User: The target is the NfeD-like C-terminal domain-containing protein from Cyanophyceae, possibly just one domain of it: MLFFSDEWDREAIVDEEIPPRRPGRAQFRGSYWMARCQQPILLKPGTLVRVIEIRNTTLIVEPVPNYDSQ

The starting design is a 91-residue minibinder: MSLIEQLEIVIRVVEELIRNVEGLTREDIIRAFKELLRERPGFSDFVRETVEIWIENYEEMRKATPEHLRTDLENYREFARQVLAAEKARQ

The two are predicted to dock like this:
Amino acid sequence: MLFFSDEWDREAIVDEEIPPRRPGRAQFRGSYWMARCQQPILLKPGTLVRVIEIRNTTLIVEPVPNYDSQ
Amino acid sequence: MSLIEQLEIVIRVVEELIRNVEGLTREDIIRAFKELLRERPGFSDFVRETVEIWIENYEEMRKATPEHLRTDLENYREFARQVLAAEKARQ
């Protein structure tokens, strides 16, 4: 089981789009990871996301609410 | 078969895939993992589900580059190594 040290240590950037219910990829801690979002939304490449859990080798992510002002 | 032995088998398979990754496709890796599960019906639920997660992610993705495949396999190896080390520490 992995654990997080700080909140800023949980930020990732979507690398390959993450569709609803399907994996994409995100850059996290200097590497690329498969990533899934539990919300029924599509996360486009470049979106800042927060890693809420590392389940096995898959990041479970959510969008950062205040990042996208546009 | 102990969890340690199961993880050692998984790590050996992942290491072989890493050594050959330049010549492999996503489908080759899926096939290797499915073969591993078929050959090892005695894997615990944890180990079986771990490998099934790896298979499912590849089956649901549209594509992967060789660099993505190498990075994925290195992550799988590190995960399995971490679980192995934790299990050995419990002994």

What is the site like?

Model: The target's strands contribute D15, E16, R25, S31, Y32, W33, M34, R36 and T58, and its loops add R22, P23, G24, N56 and T57. The binder faces them with helices 3 and 4 and the loop between. Nothing here is measured: the structures and all effects on binding are computed.

User: Each trial mutates the working design, the best binder so far. The first makes T50->Y in helix 3, with H68->D and Y76->Q in helix 4. T50 hydrogen-bonds to target N56, H68 to target R25, and Y76 rests against target T57. Does binding get worse or better?

Model: Far worse, the prediction says. The variant has no reliable placement on the target, so its contacts are unknown and no single mutation can be blamed.

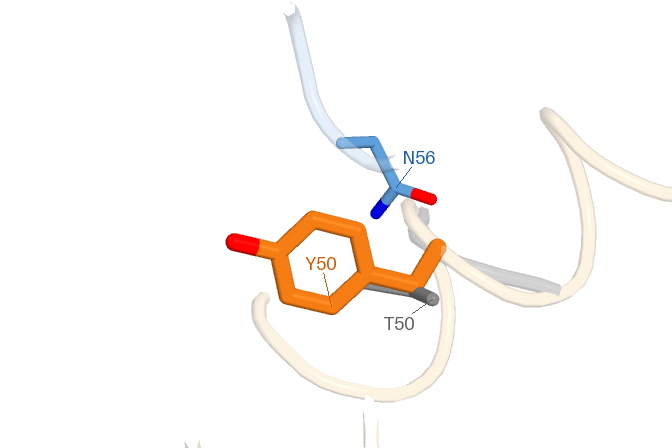
T50->Y near target N56, overlaid on the earlier pose, with the old side chain gray, the new one orange and target residues blue. Throughout, dashed lines are the polar contacts of just the one model drawn; a bond that most other predictions lack is treated as absent in the text.

User: Next are A64->D and N75->F. Loop residue A64 grazes target R25, and N75 in helix 4 hydrogen-bonds to the backbone of target Y32. Is this an improvement?

Model: No, a large predicted regression, with no trustworthy pose. Phenylalanine cannot make that hydrogen bond, which may matter, though A64->D could contribute.

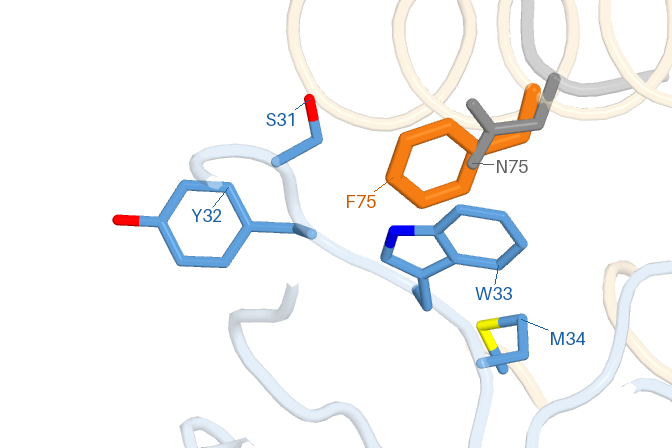
N75->F beside target S31, Y32, W33 and M34.

User: Binder E56 has no steady contact, E60 in helix 3 touches target P23 and pairs with target R36, and D72 in helix 4 pairs with target R25. What do E56->Q, E60->D and D72->N do to affinity?

Model: They lower predicted affinity and leave the pose uncertain. Removing two negative charges and shortening a third acid plausibly weakens attraction to the target's arginines.

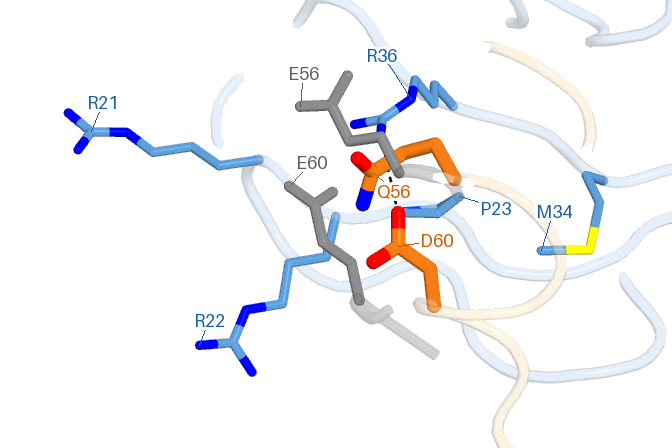
E60->D and E56->Q near target R22, P23 and R36.

User: Binder Y58 touches target M34, T71 touches target Y32, and N75 bonds to that tyrosine's backbone. Y58->F, T71->I and N75->V: keep or toss?

Model: Toss; modelled binding worsens, and no dependable pose emerges. Each mutation removes a polar group, with the N75 amide a reasonable suspect.

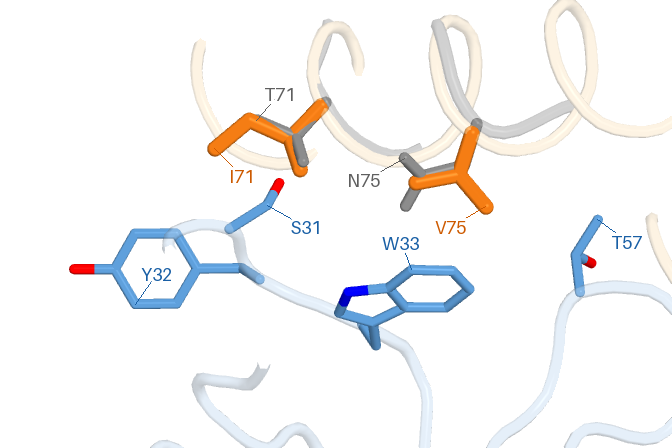
N75->V and T71->I near target Y32 and W33, overlaid on the earlier pose.

User: Now T50->H, E60->Q and M61->W. T50 bonds to target N56, E60 pairs with target R36, and loop residue M61 lies against target P23, G24, R25 and M34. Worse or better?

Model: Worse, by prediction, with the placement unresolved. A rigid tryptophan may not fit where flexible methionine does, but the other mutations cloud that reading.

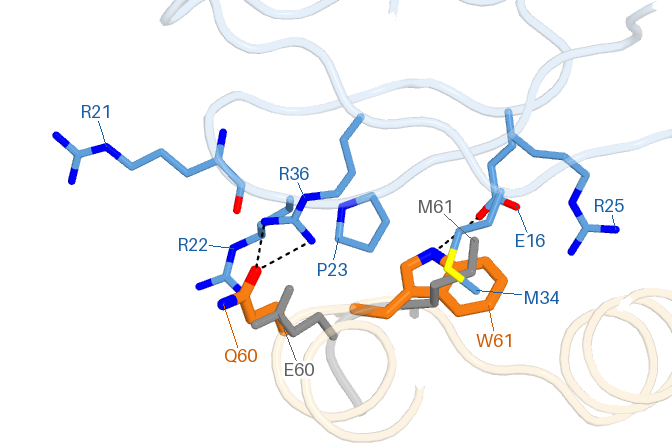
M61->W and E60->Q near target P23, R25, M34 and R36.

User: Binder H68 leans on target R25 and hydrogen-bonds to it. Does H68->F alone improve binding?

Model: No, the computed regression is large, and no credible pose remains. Perhaps the larger ring fits poorly beside R25.

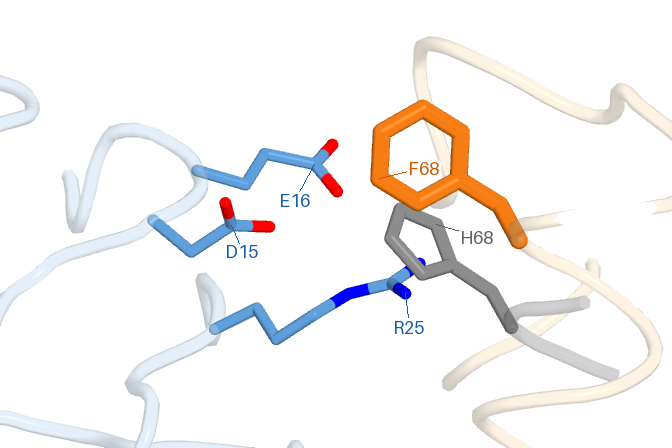
H68->F beside target D15, E16 and R25.

User: Binder E56, in helix 3, makes no lasting target contact. What does E56->W do to affinity?

Model: It is predicted to lower it, and the pose becomes doubtful. The contacts don't explain this, though losing an acid near an arginine-rich surface might.

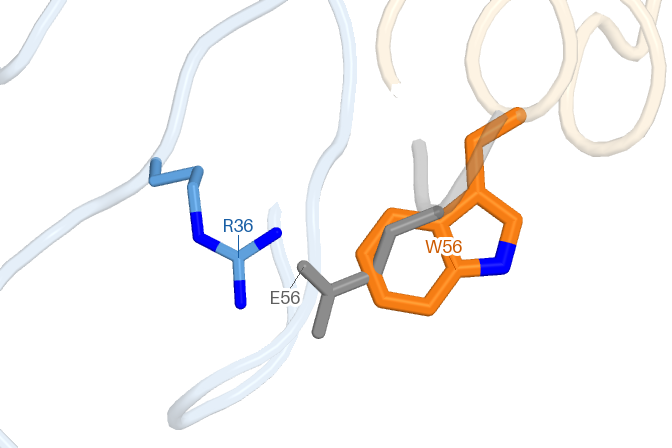
E56->W near target R36.

User: Binder K34, in helix 2, has no steady contact, while Y76 rests on target T57. K34->R with Y76->F: keep or toss?

Model: Keep; predicted binding improves, making this the working design. Binder R34 stays off the interface, F76 still meets T57, and binder D72 gains contact with target M34. The tyrosine hydroxyl seems dispensable, though neither mutation can be credited alone.

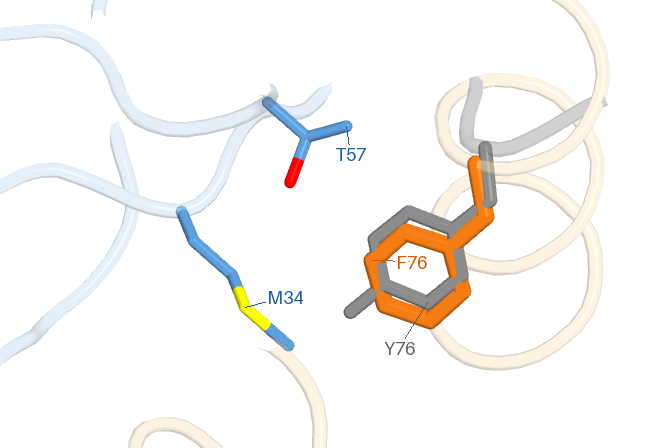
Y76->F beside target M34 and T57.

User: Next come M61->F, D72->M and F79->Y. M61 covers target P23 to R25 and M34, D72 pairs with R25 and touches M34, and F79 in helix 4 lies against target N56 and T57. Worse or better?

Model: Most likely far worse, with no settled pose. The salt bridge from position 72 becomes impossible, and a ring at 61 may crowd the target.

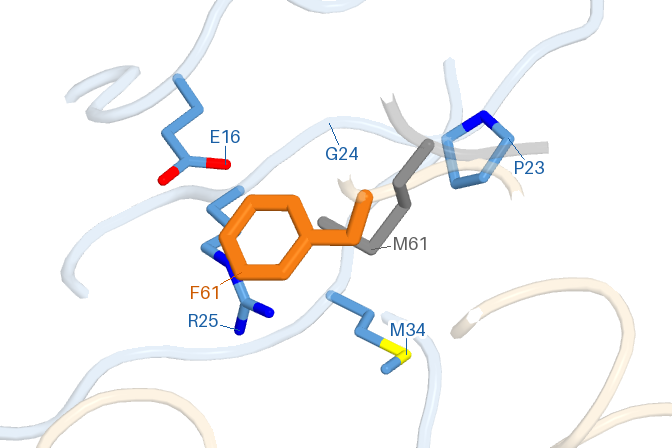
M61->F near target P23, G24, R25 and M34, overlaid on the earlier pose.

User: Binder K63, in the loop, only brushes target E16. Is K63->E an improvement?

Model: No, a steep predicted regression, and the binder cannot be reliably placed. Reversing the charge near the target's acidic D15 and E16 probably turns attraction into repulsion.

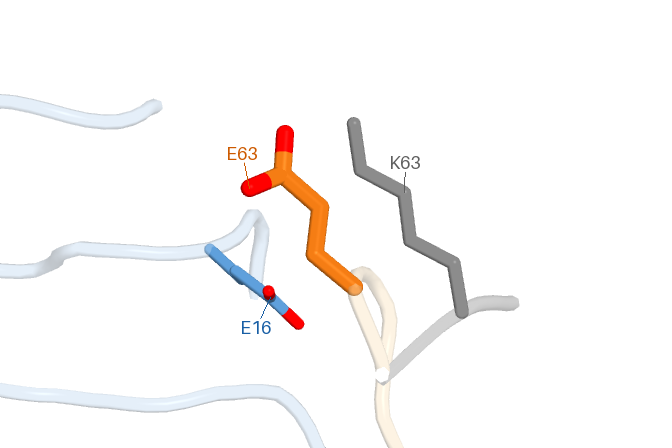
K63->E near target E16, overlaid on the earlier pose.

User: Binder E60 meets target P23 and R36, D72 meets R25 and M34, and F76 meets T57. What do E60->D, D72->L and F76->H do to affinity?

Model: They lower it sharply in the prediction, leaving no convincing pose. Losing the acid that pairs with target R25 is one plausible cause among several.

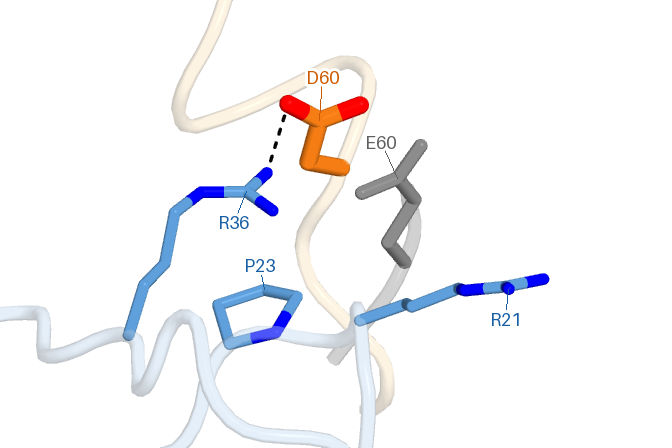
E60->D near target R21, P23 and R36.

User: E60 and F76 have those same contacts, and binder F79 covers target N56 and T57. E60->I, F76->W and F79->D: keep or toss?

Model: Toss; computed binding is much worse and the pose is unreliable. Aspartate at 79 would replace a broad nonpolar face with a charge that is costly to bury, although its share is unknown.

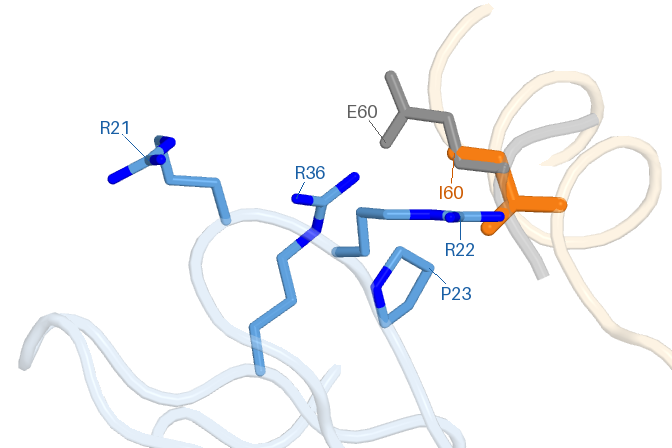
E60->I near target R22, P23 and R36.

User: Binder N57, in helix 3, touches target M34 and hydrogen-bonds to target R36 and T58. Is binding worse or better with N57->E?

Model: Worse, in the prediction. E57 keeps M34 and forms a salt bridge with R36, but gives up the T58 bond. Binder W54, E67 and N75 gain contacts with target M34, Y32 and W33, respectively. However, binder I53 loses its contact and W54 its hydrogen bond with target N56, and binder R62 loses a salt bridge to target E17. Since E60 already pairs with R36 in the working design, a second acid may add too little to compensate.

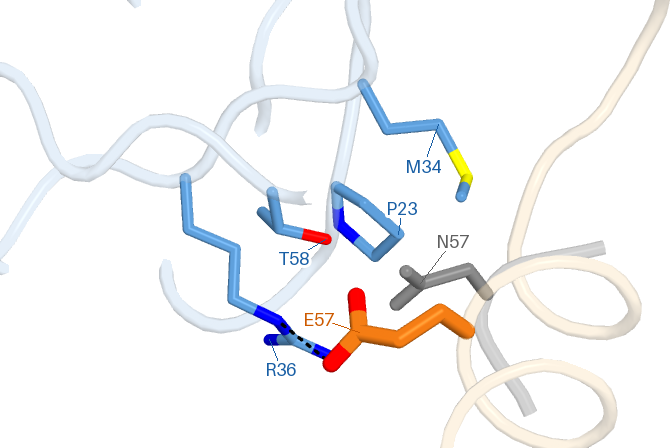
N57->E among target P23, M34, R36 and T58.

User: Now H68->L, T71->A and V83->L, all in helix 4. In the working design, H68 hydrogen-bonds to target D15, E16 and R25 and touches E16, R25 and Y32. T71 touches Y32, and V83 has no steady contact. Is this an improvement?

Model: Yes, a predicted improvement, and all three carry forward. L68 lies against R25 and Y32, A71 skims target S31 and Y32, and L83 stays clear. Binder E60 switches its salt bridge from target R36 to R22. Binder T50 gains a backbone hydrogen bond to target N56, W54 trades its N56 bond for contact with M34, and R62 loses its E17 bridge. The histidine's hydrogen bonds appear dispensable, and leucine may fit where phenylalanine does not, but its effect isn't isolated.

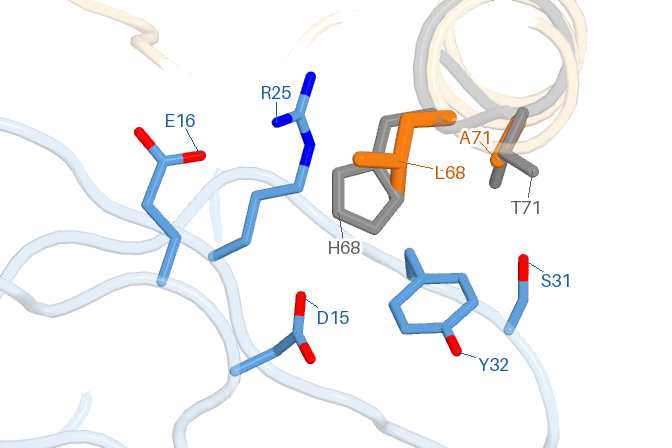
H68->L and T71->A near target E16, R25, S31 and Y32.

User: Binder M61 still covers target P23 to R25 and M34. Its loop neighbor R62 grips target E16 through a salt bridge and a backbone hydrogen bond, bonds to the backbones of E17 and P23, and sits near the like-charged R22. Binder E67 touches target Y32. What do M61->F, R62->S and E67->R do to affinity?

Model: Expected affinity falls a long way, with no firm pose. Serine cannot replace the arginine's charge or reach, and the ring at 61 is again suspect.

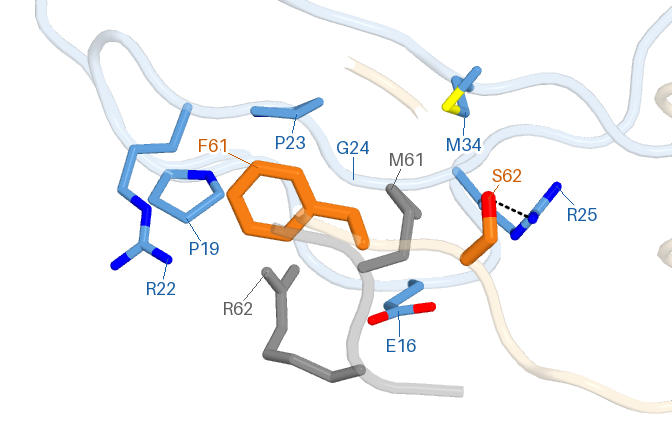
M61->F and R62->S near target E16, P23, R25 and M34.

User: R62 holds target E16 as before. Binder K63 now pairs with target D15 and bonds through its backbone to E16 and R25, while L68 touches R25 and Y32. R62->K, K63->F and L68->R: keep or toss?

Model: Toss; modelled binding worsens greatly, and the placement is unclear. Phenylalanine cannot pair with D15, and arginine at 68 could repel target R25.

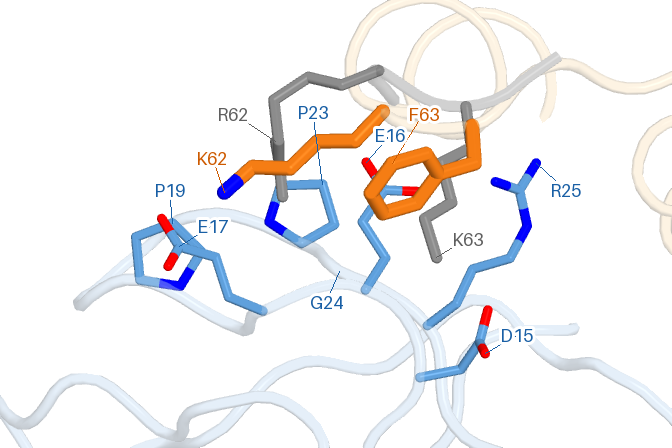
R62->K and K63->F near target D15, E16 and R25, overlaid on the earlier pose.

User: Binder N75 bonds to the backbone of target Y32 and also touches W33. Does N75->W make binding worse or better?

Model: Far worse, as predicted, with no reliable pose. This single mutation suggests that a compact polar group suits the exposed strand backbone, consistent with the losses in variants carrying phenylalanine or valine here.

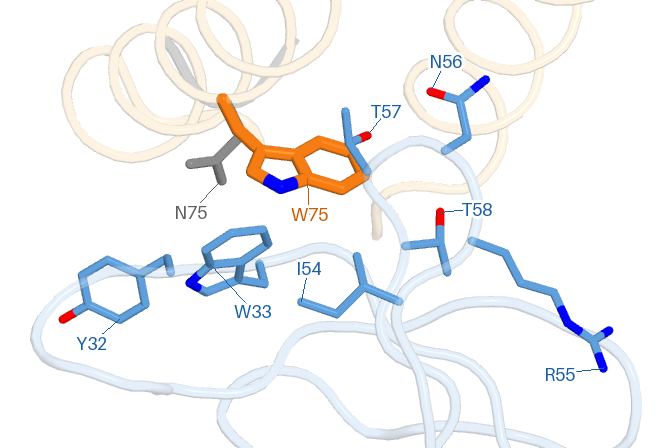
N75->W near target Y32, W33 and T57, overlaid on the earlier pose.

User: Binder N57 still touches target M34 and bonds to R36 and T58. Does N57->E improve the current working design?

Model: Yes, the prediction improves, and it is kept. E57 lies against M34 and R36 and forms a salt bridge with R36. Binder W54 regains its hydrogen bond to target N56 but leaves M34, which F76 now touches, and T50 loses its backbone bond. The earlier loss may reflect competition: with E60 now paired with R22, R36 is free for a new acid.

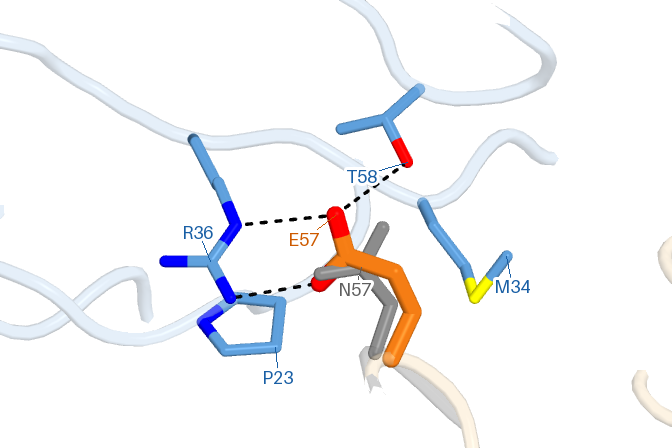
N57->E beside target P23, M34, R36 and T58.

User: Binder R26 in helix 2 and E78 in helix 4 have no steady contacts, while E60 pairs with target R22 and touches P23. What do R26->K, E60->W and E78->N do to affinity?

Model: They raise predicted affinity and are kept. W60 rests on R22 and P23, while K26 and N78 stay off the target. Binder W54 gains contact with target M34 and T57 but loses its N56 bond, I53 leaves N56, and R62 no longer sits close to R22. A broad ring against proline and arginine plausibly outweighs the lost salt bridge, though the distant mutations could contribute.

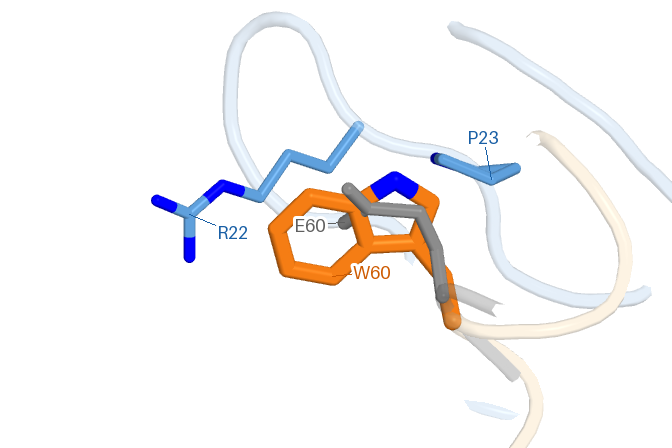
E60->W beside target R22 and P23.

User: Which design is best overall?

Model: That one, which carries R26->K, K34->R, N57->E, E60->W, H68->L, T71->A, Y76->F, E78->N and V83->L. It is predicted to bind far better than the start, with a confidently modelled interface.

Its sequence is: MSLIEQLEIVIRVVEELIRNVEGLTKEDIIRAFRELLRERPGFSDFVRETVEIWIEEYEWMRKATPELLRADLENFRNFARQLLAAEKARQ

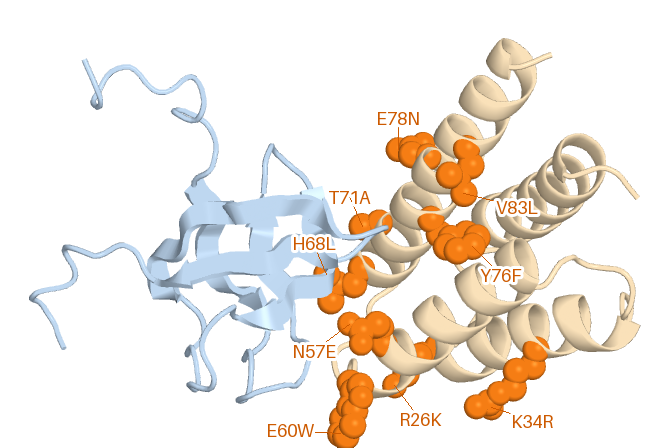
The final complex, with the target pale blue, the binder pale orange and side chains that differ from the start as orange spheres.

User: What does this target want from a binder?

Model: The predictions favor nonpolar cover around target M34 and P23, supplied by binder W54, E57's carbon chain, Y58, W60 and a flexible M61. Binder E67, L68 and A71 lie along target Y32, and F79 covers target N56 and T57.

Around that, they favor matched charges: an acid at binder 72 for target R25, another at 57 when target R36 lacks a partner, and a basic R62 and K63 loop facing target D15 and E16. Binder 75 appears to need a small hydrogen-bonding side chain for the Y32 backbone.

The clearest things to avoid, each predicted to hurt on its own, are glutamate at 63, phenylalanine at 68 and tryptophan at 56 or 75. Rings at 61 and removal of the acid at 72 also look unfavorable, though they appear only alongside other mutations.